The target is a bacterial DUF86 domain-containing protein.

Target sequence: MTQHDDRVRIRHALDAARKILASTKSWSRKDLDLEQLPTLGLIRLLEVIGEAAAQVSVETQAAHPDVPWRKMTGLRHRLIHGYFNVNLDIVWDTIQEDLPPLIRSLDQALRTLGTD

Starting minibinder sequence: MPPKVRRALARASSAFSRLYFTLLLAEAEARGGKMSDEEFLARLEAFFDPDEEEEAQDMLEGYKDWKAQ

Predicted complex (target, then binder):
Amino acid sequence: MTQHDDRVRIRHALDAARKILASTKSWSRKDLDLEQLPTLGLIRLLEVIGEAAAQVSVETQAAHPDVPWRKMTGLRHRLIHGYFNVNLDIVWDTIQEDLPPLIRSLDQALRTLGTD
Amino acid sequence: MPPKVRRALARASSAFSRLYFTLLLAEAEARGGKMSDEEFLARLEAFFDPDEEEEAQDMLEGYKDWKAQ
């Protein structure tokens, strides 16, 4: 894998995180509802963040330790299945508490790699 | 909710960590409780950095409580 591939993966995660925050900017917790198509899209975008992080090279991860790579990779779990319960309170907390600092860290990493 | 599950959730370092723990519990439930303590711990160790071992251990203890109910 090359640094170009790492930049693409980081941009995918960053774009997904930004889209989640933009889409939920005017929401409260009660707007997060599995019967609504926008919620399903947000949950898929969380999975996209995890899939992208899992594909970033170990070298790039080591160079940017402020990014929580392992925790992002944990989002690879398919959050939507008919047989397991998604705790939407915790999903909401993740969006509100973890995505803003994640965006800052990913943006910094991308700018560093982009100067190459 | 078993007391050690509550403790692990309350002590979790982030909402990411709480989310991952609940997803592992859901996976274990879907598998009919066939996830061993060793497998559960291995999944936690893949998620947490080495300096977060206490948090991982809290969650493993929560899993043991959860299985016993």
């Amino acid at each position: 894998m090359t640094q170009h591939d790492d930049r693409v993966r980081i941009r995918h995660a960053l774009d997904a995180a930004r889209k989640i925050l933009a889409s939920t900017k005017s929401w409260s917790r009660k707007d997060l509802d599995l019967e609504q198509l926008p919620t399903l899209g947000l949950i898929r975008l969380l999975e996209v963040i995890g899939e992208a992080a899992a594909q970033v090279s170990v070298e790039t991860q080591a160079a940017h330790p402020d990014v929580p790579w392992r925790k992002m990779t944990g989002l690879r779990h398919r959050l939507i299945h008919g047989y397991f319960n998604v705790n939407l309170d915790i999903v909401w907390d993740t969006i509100q508490e973890d995505l803003p600092p994640l965006i800052r860290s990913l943006d910094q990493a991308l700018r560093t790699l982009g100067t190459d | 909710m078993p007391p050690k599950v509550r403790r692990a959730l309350a002590r979790a370092s982030s909402a990411f960590s709480r989310l991952y723990f609940t997803l592992l519990l859901a996976e274990a439930e879907a598998r009919g409780g066939k996830m061993s303590d060793e497998e559960f711990l291995a999944r936690l160790e893949a998620f947490f950095d080495p300096d977060e071992e206490e948090e991982a251990q809290d969650m493993l203890e929560g899993y043991k409580d959860w299985k016993a109910q």

Every structure and binding outcome here is computed, and none is measured.

The first round makes two swaps in the binder, S to E at position 14 and F to Y at position 16. S14, in a loop, only grazes target K71 and D98. F16, on helix 2, rests against target K71, L75, T94 and D98, with a backbone hydrogen bond to D98. The pair is predicted to impair binding, so the starting design remains the incumbent, the best so far. No reliable pose emerges. Glutamate might repel target D98, but the two effects cannot be separated.

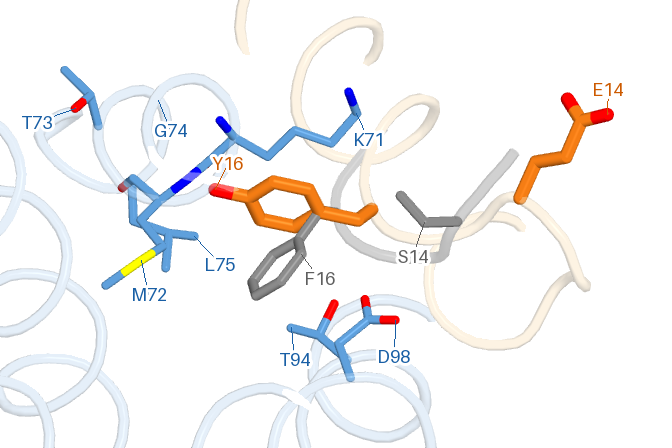
S to E at 14 and F to Y at 16, overlaid on the earlier pose, with old side chains gray, new ones orange and target residues, including K71 and D98, blue. The close-ups each come from a single predicted structure, whose polar contacts are dashed; the discussion ignores those that don't recur across predictions.

Next come S to G at position 14 and F to L at position 48. Unlike the peripheral S14, loop residue F48 is well engaged, lying against target K71 with a backbone hydrogen bond to target R70. The calculation disfavors the variant and cannot place it confidently. Glycine may loosen its loop, or leucine may cover the lysine less well.

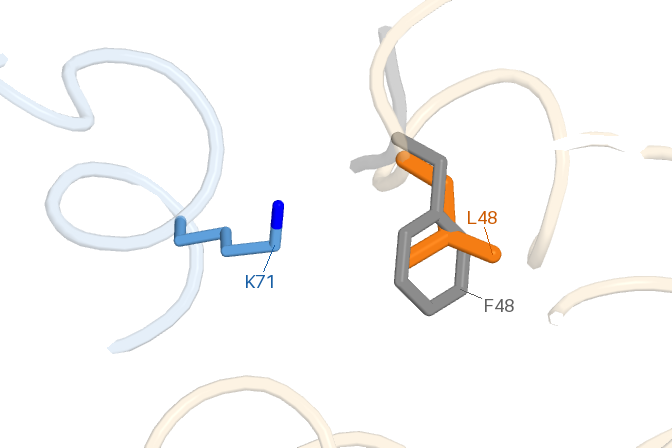
F to L at 48, beside target K71.

Round three tries S to D at position 17, on helix 2, and A to W at position 46, on helix 3. The old residues brush target K71 and R70, respectively. This design is inferior by the score, and its pose is uncertain. Tryptophan may be too bulky, or aspartate may weaken the helix.

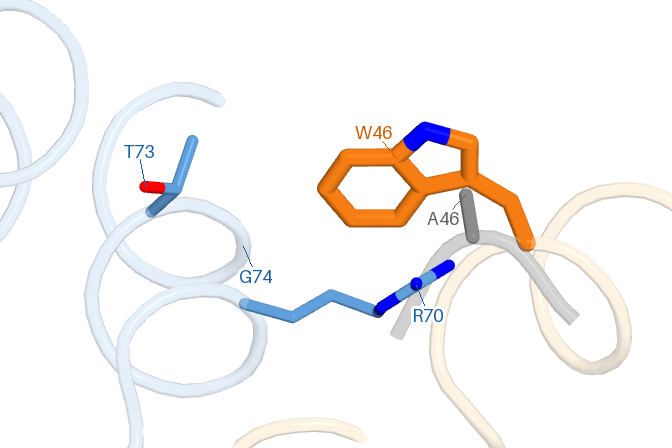
A to W at 46, near target R70, T73 and G74.

Round four swaps F to I at position 16 and F to K at position 47. F16 reaches target K71, L75, T94 and D98, while F47, on helix 3, covers target K71 and G74. Predicted binding is impaired, with no dependable pose. Losing either ring could cost packing, and the new lysine could repel target K71.

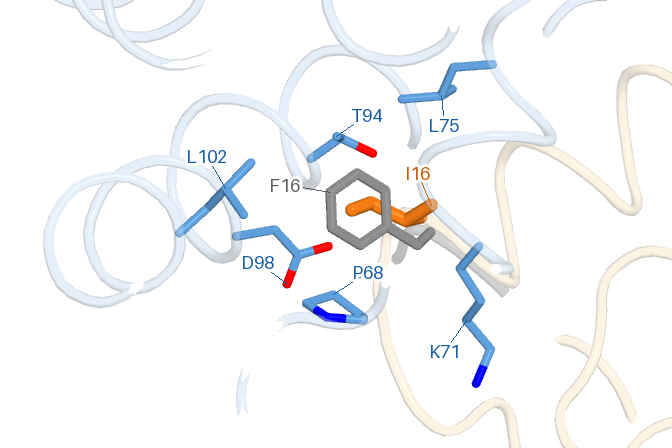
F to I at 16, among target K71, L75, T94 and D98.

A single swap follows, F to N at position 16, replacing the ring that lies between target K71, L75, T94 and D98. It is disfavored by the calculation. The new contacts are unresolved, but small, polar asparagine probably cannot supply the same nonpolar surface.

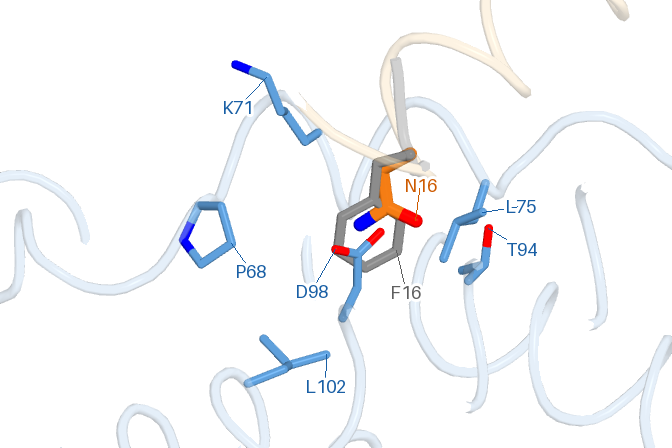
F to N at 16, overlaid on the earlier pose near target K71, L75 and D98.

Round six changes A to L at position 26, where helix 2 meets target F84. The score rates it inferior, and no convincing complex forms. Although leucine often suits an aromatic neighbor, there may be room here only for a small side chain.

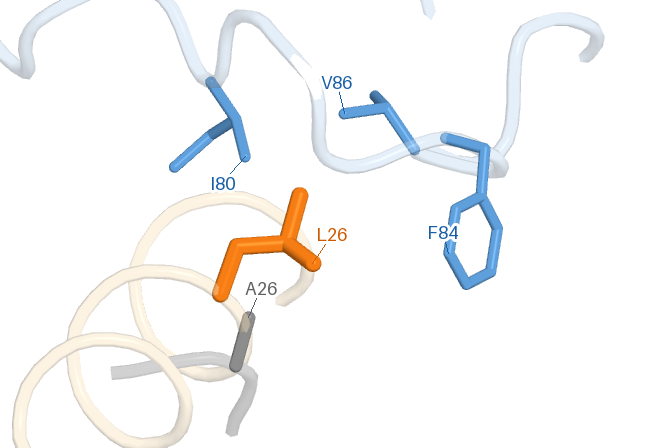
A to L at 26, with target I80, F84 and V86.

Round seven pairs F to Y at position 16 with S to N at position 17. Both old residues meet target K71, F16 closely and S17 marginally. Together the swaps are predicted to impair binding, and the pose is unsettled. Asparagine's poor fit to helices may contribute, though neither swap can be singled out.

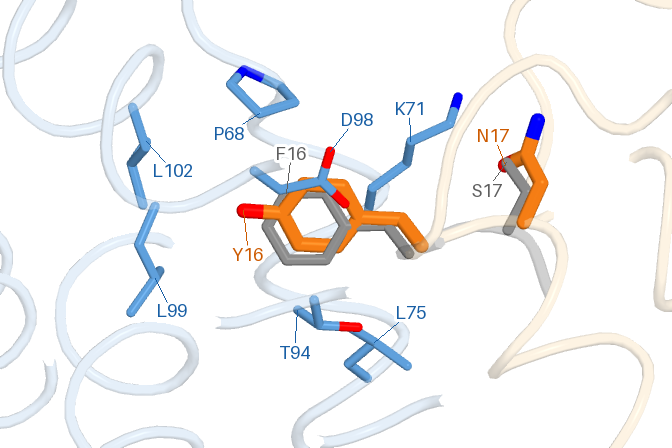
F to Y at 16 and S to N at 17, near target K71, L75 and D98.

In round eight the swap is Y to R at position 20, a helix 2 residue lying over target G74. The calculation disfavors it and yields no trustworthy pose. Glycine leaves a shallow patch on a helix, which a flat ring plausibly covers better than a flexible, charged chain.

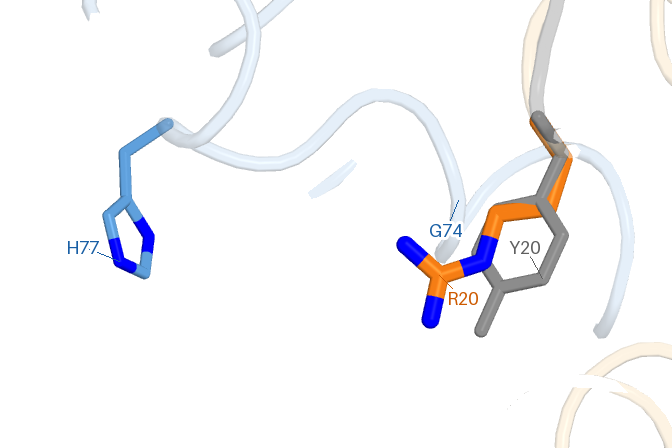
Y to R at 20, beside target G74 and H77.

Round nine makes the swap A to G at position 15, on helix 2. The alanine sits against target D93 and T94, with a backbone hydrogen bond to target D98. This is predicted to improve binding, and the variant becomes the incumbent. G15 makes backbone hydrogen bonds to target T94 and D98, and binder L19 gains packing against target V91 and T94, although binder R18 loses its salt bridge to target D93. Removing the methyl group probably lets the helix settle closer.

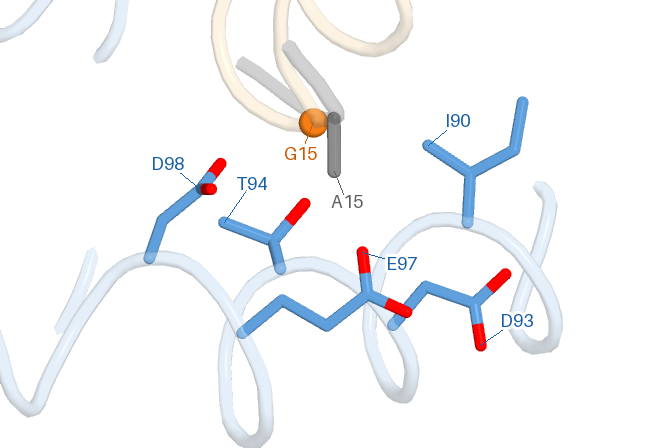
A to G at 15, facing target D93, T94 and D98.

With G15 carried forward, round ten tries R to F at position 18, where helix 2 leans on target I90. The result is far inferior by the score and cannot be positioned reliably. Arginine may offer something a ring cannot: a flexible stem for packing and a positive tip near target D93 and E97.

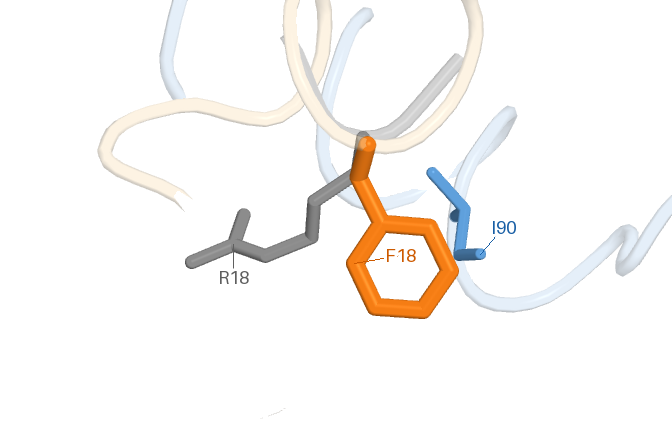
R to F at 18, beside target I90.

Round eleven changes E to N at position 27, a helix 2 residue in faint contact with target H77. Predicted binding is impaired, and no clear pose results. So light a contact does not explain this, though lost negative charge or helix stability might.

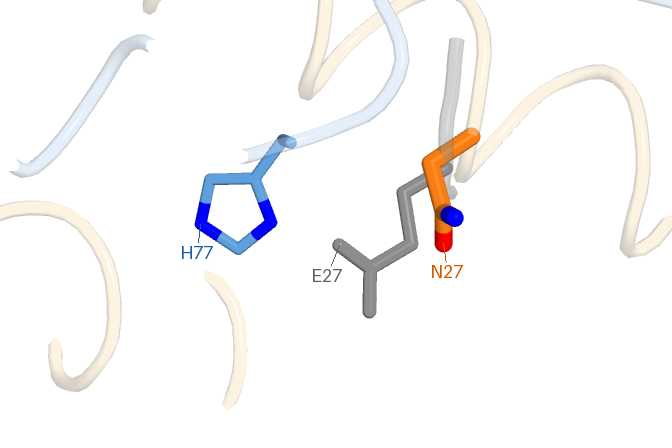
E to N at 27, near target H77.

Round twelve combines Y to M at position 20 with A to L at position 26. Y20 covers target G74, while A26 has no consistent partner in this incumbent. The calculation strongly disfavors the pair and leaves its placement uncertain. Both positions have resisted change before, so the missing ring and the added bulk may each contribute.

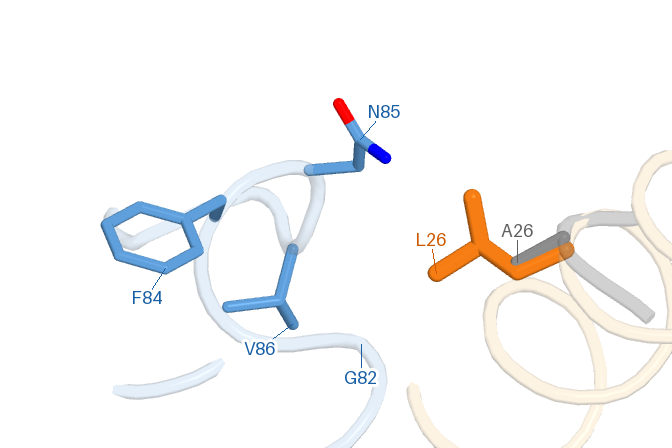
A to L at 26, near target F84, N85 and V86.

On helix 3, round thirteen swaps R to L at position 43 and F to M at position 47. R43 skims target H77, and F47 lies against target K71 and G74. By the score, the variant is inferior. With no firm pose, loss of the ring's flat packing surface is only a plausible cause.

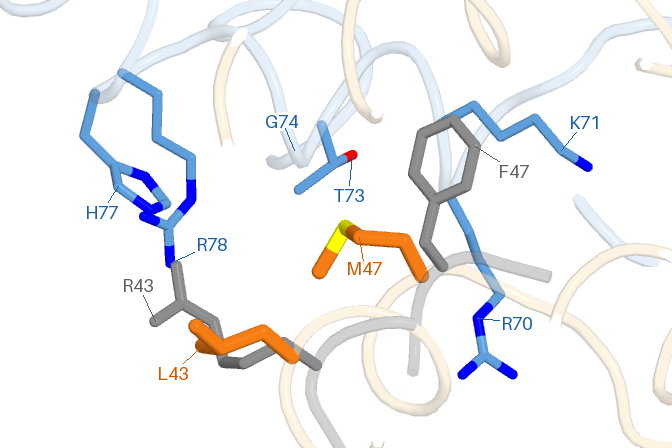
R to L at 43 and F to M at 47, with target K71, G74, H77 and R78.

Round fourteen tries R to Y at position 18, replacing the arginine that rests on target I90. It is predicted to impair binding greatly, and the contacts cannot be assigned. Tyrosine fares like phenylalanine, suggesting that a hydroxyl does not make a ring a substitute for arginine here.

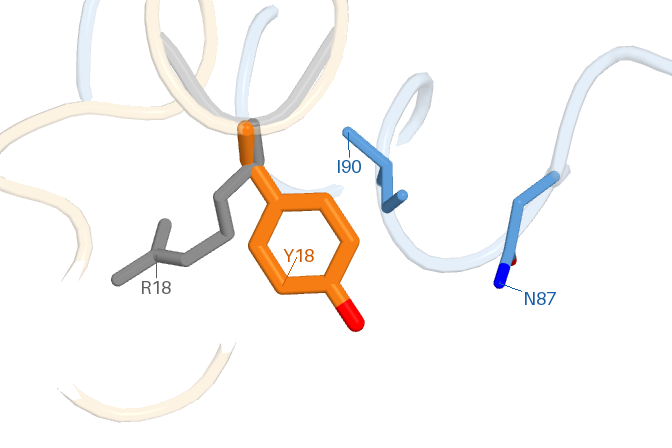
R to Y at 18, beside target N87 and I90.

Round fifteen makes the swap F to Y at position 16 alone. The phenylalanine contacts target K71, L75, T94 and D98. The variant is superior by the score and becomes the incumbent, carrying G15 and Y16. The tyrosine packs against target K71, M72, L75 and D98, giving up the T94 contact and the backbone hydrogen bond. Binder Y20 gains target L75, while binder R43 now lies near the like-charged target R78. Tyrosine probably preserves ring packing while suiting partly polar surroundings. Its losses in rounds one and seven may reflect the companion swaps or the absence of G15.

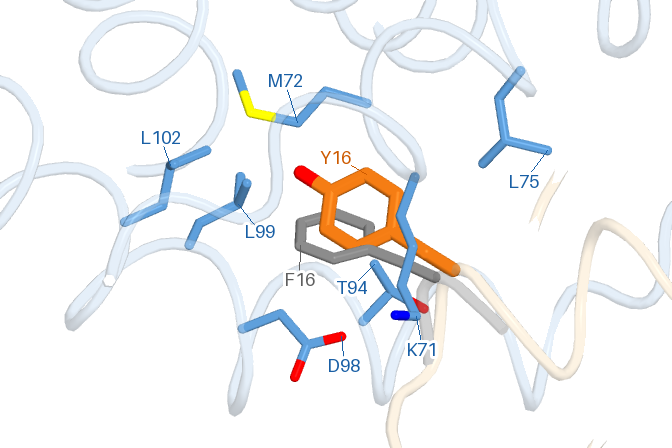
F to Y at 16, among target K71, M72, L75 and D98.

Round sixteen brings G to K at position 15 and F to Y at position 47. G15 has a backbone hydrogen bond to target D98, and F47 covers target K71 and G74. The pair is heavily disfavored by the calculation, with no credible pose. Lysine could obstruct the close approach that glycine seems to allow, though the added hydroxyl at 47 may also matter.

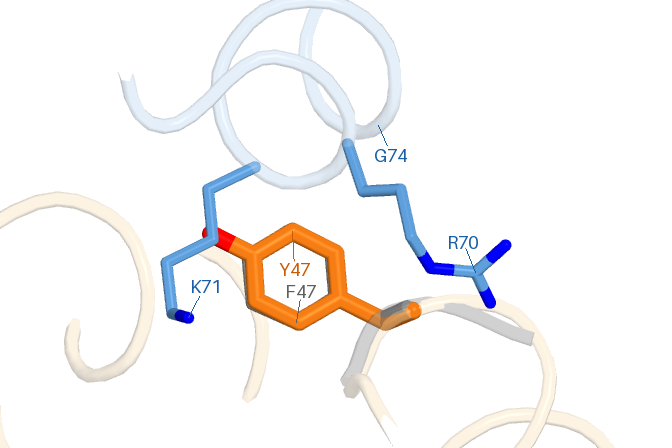
F to Y at 47, overlaid on the earlier pose near target R70, K71 and G74.

Round seventeen swaps T to L at position 22 and F to Q at position 47. T22, on helix 2, just reaches target I90, while F47 still sits on target K71 and G74. Predicted binding is sharply impaired, and the pose is indeterminate. Every variant lacking F47 has lost, which suggests that its nonpolar ring matters, but each also carries another swap.

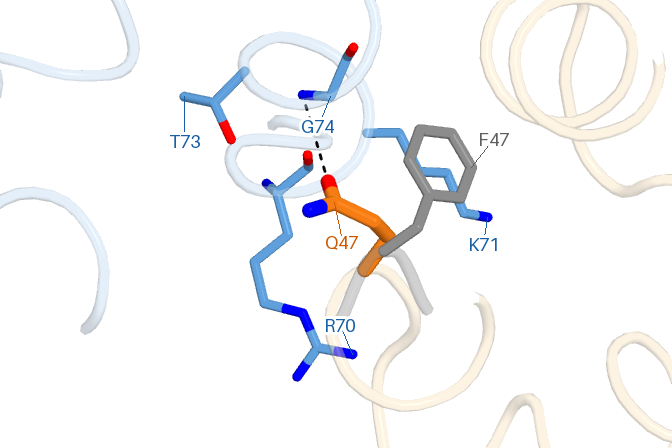
F to Q at 47, near target R70, K71 and G74.

Round eighteen changes A to Q at position 30 and R to E at position 43. A30, on helix 2, has no stable target contact, and R43 sits near the positive target R78. The calculation strongly favors this variant, making it the incumbent. E43 forms a salt bridge with target R78, while Q30 only brushes target F84 and N85. Binder Y16 gains packing against target P68 and a hydrogen bond to the backbone of target D98, and binder L23 reaches target N85. Binder Y16 and Y20 both lose target L75. Turning repulsion into attraction is the likeliest explanation, although neither swap is tested alone.

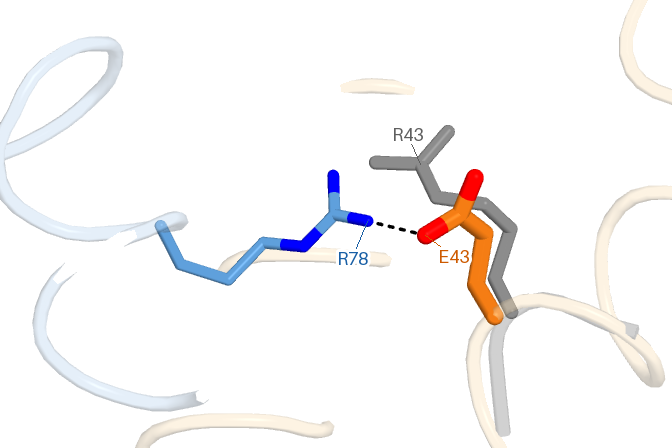
R to E at 43, beside target R78.

This incumbent is the best design overall, far superior to the start by the score and with a confidently predicted interface. It carries A to G at position 15, F to Y at position 16, A to Q at position 30 and R to E at position 43.

Final sequence: MPPKVRRALARASSGYSRLYFTLLLAEAEQRGGKMSDEEFLAELEAFFDPDEEEEAQDMLEGYKDWKAQ

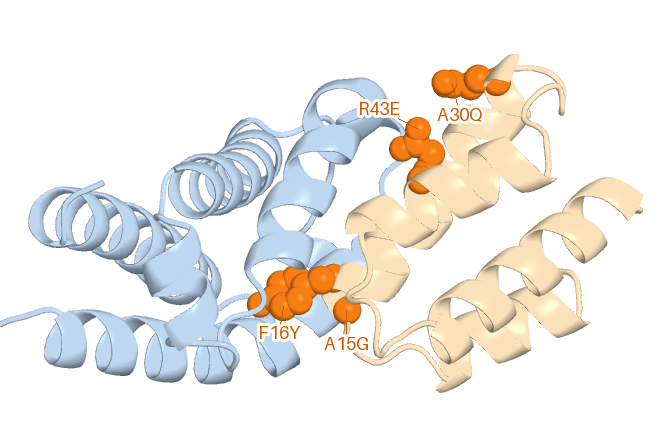
The final complex, with the target pale blue, the binder pale orange and side chains that differ from the start as orange spheres.

Against this target, the predictions favor a closely fitting helix 2. They prefer glycine at binder position 15, beside target D98, and an aromatic ring at 16, with tyrosine best alongside that glycine. Leucines at 19 and 23, never varied, supply packing against target L75, I90 and V91 and against target L79 and V86, respectively. Arginine is preferred at 18, tyrosine at 20 over target G74, and a small residue at 26. Beyond that helix, phenylalanines at 47 and 48 appear worth keeping against target K71.

The predictions also favor acidic partners for the target's positive side chains: binder E27 and E43 for target R78, binder D49 for target R70, and binder E52 for target K71. They argue against rings at 18, a small polar residue at 16, loss of the ring at 20, leucine at 26 and asparagine at 27. Less certainly, since the evidence comes from paired swaps, they disfavor a long side chain at 15 and positive charge at 43 or 47.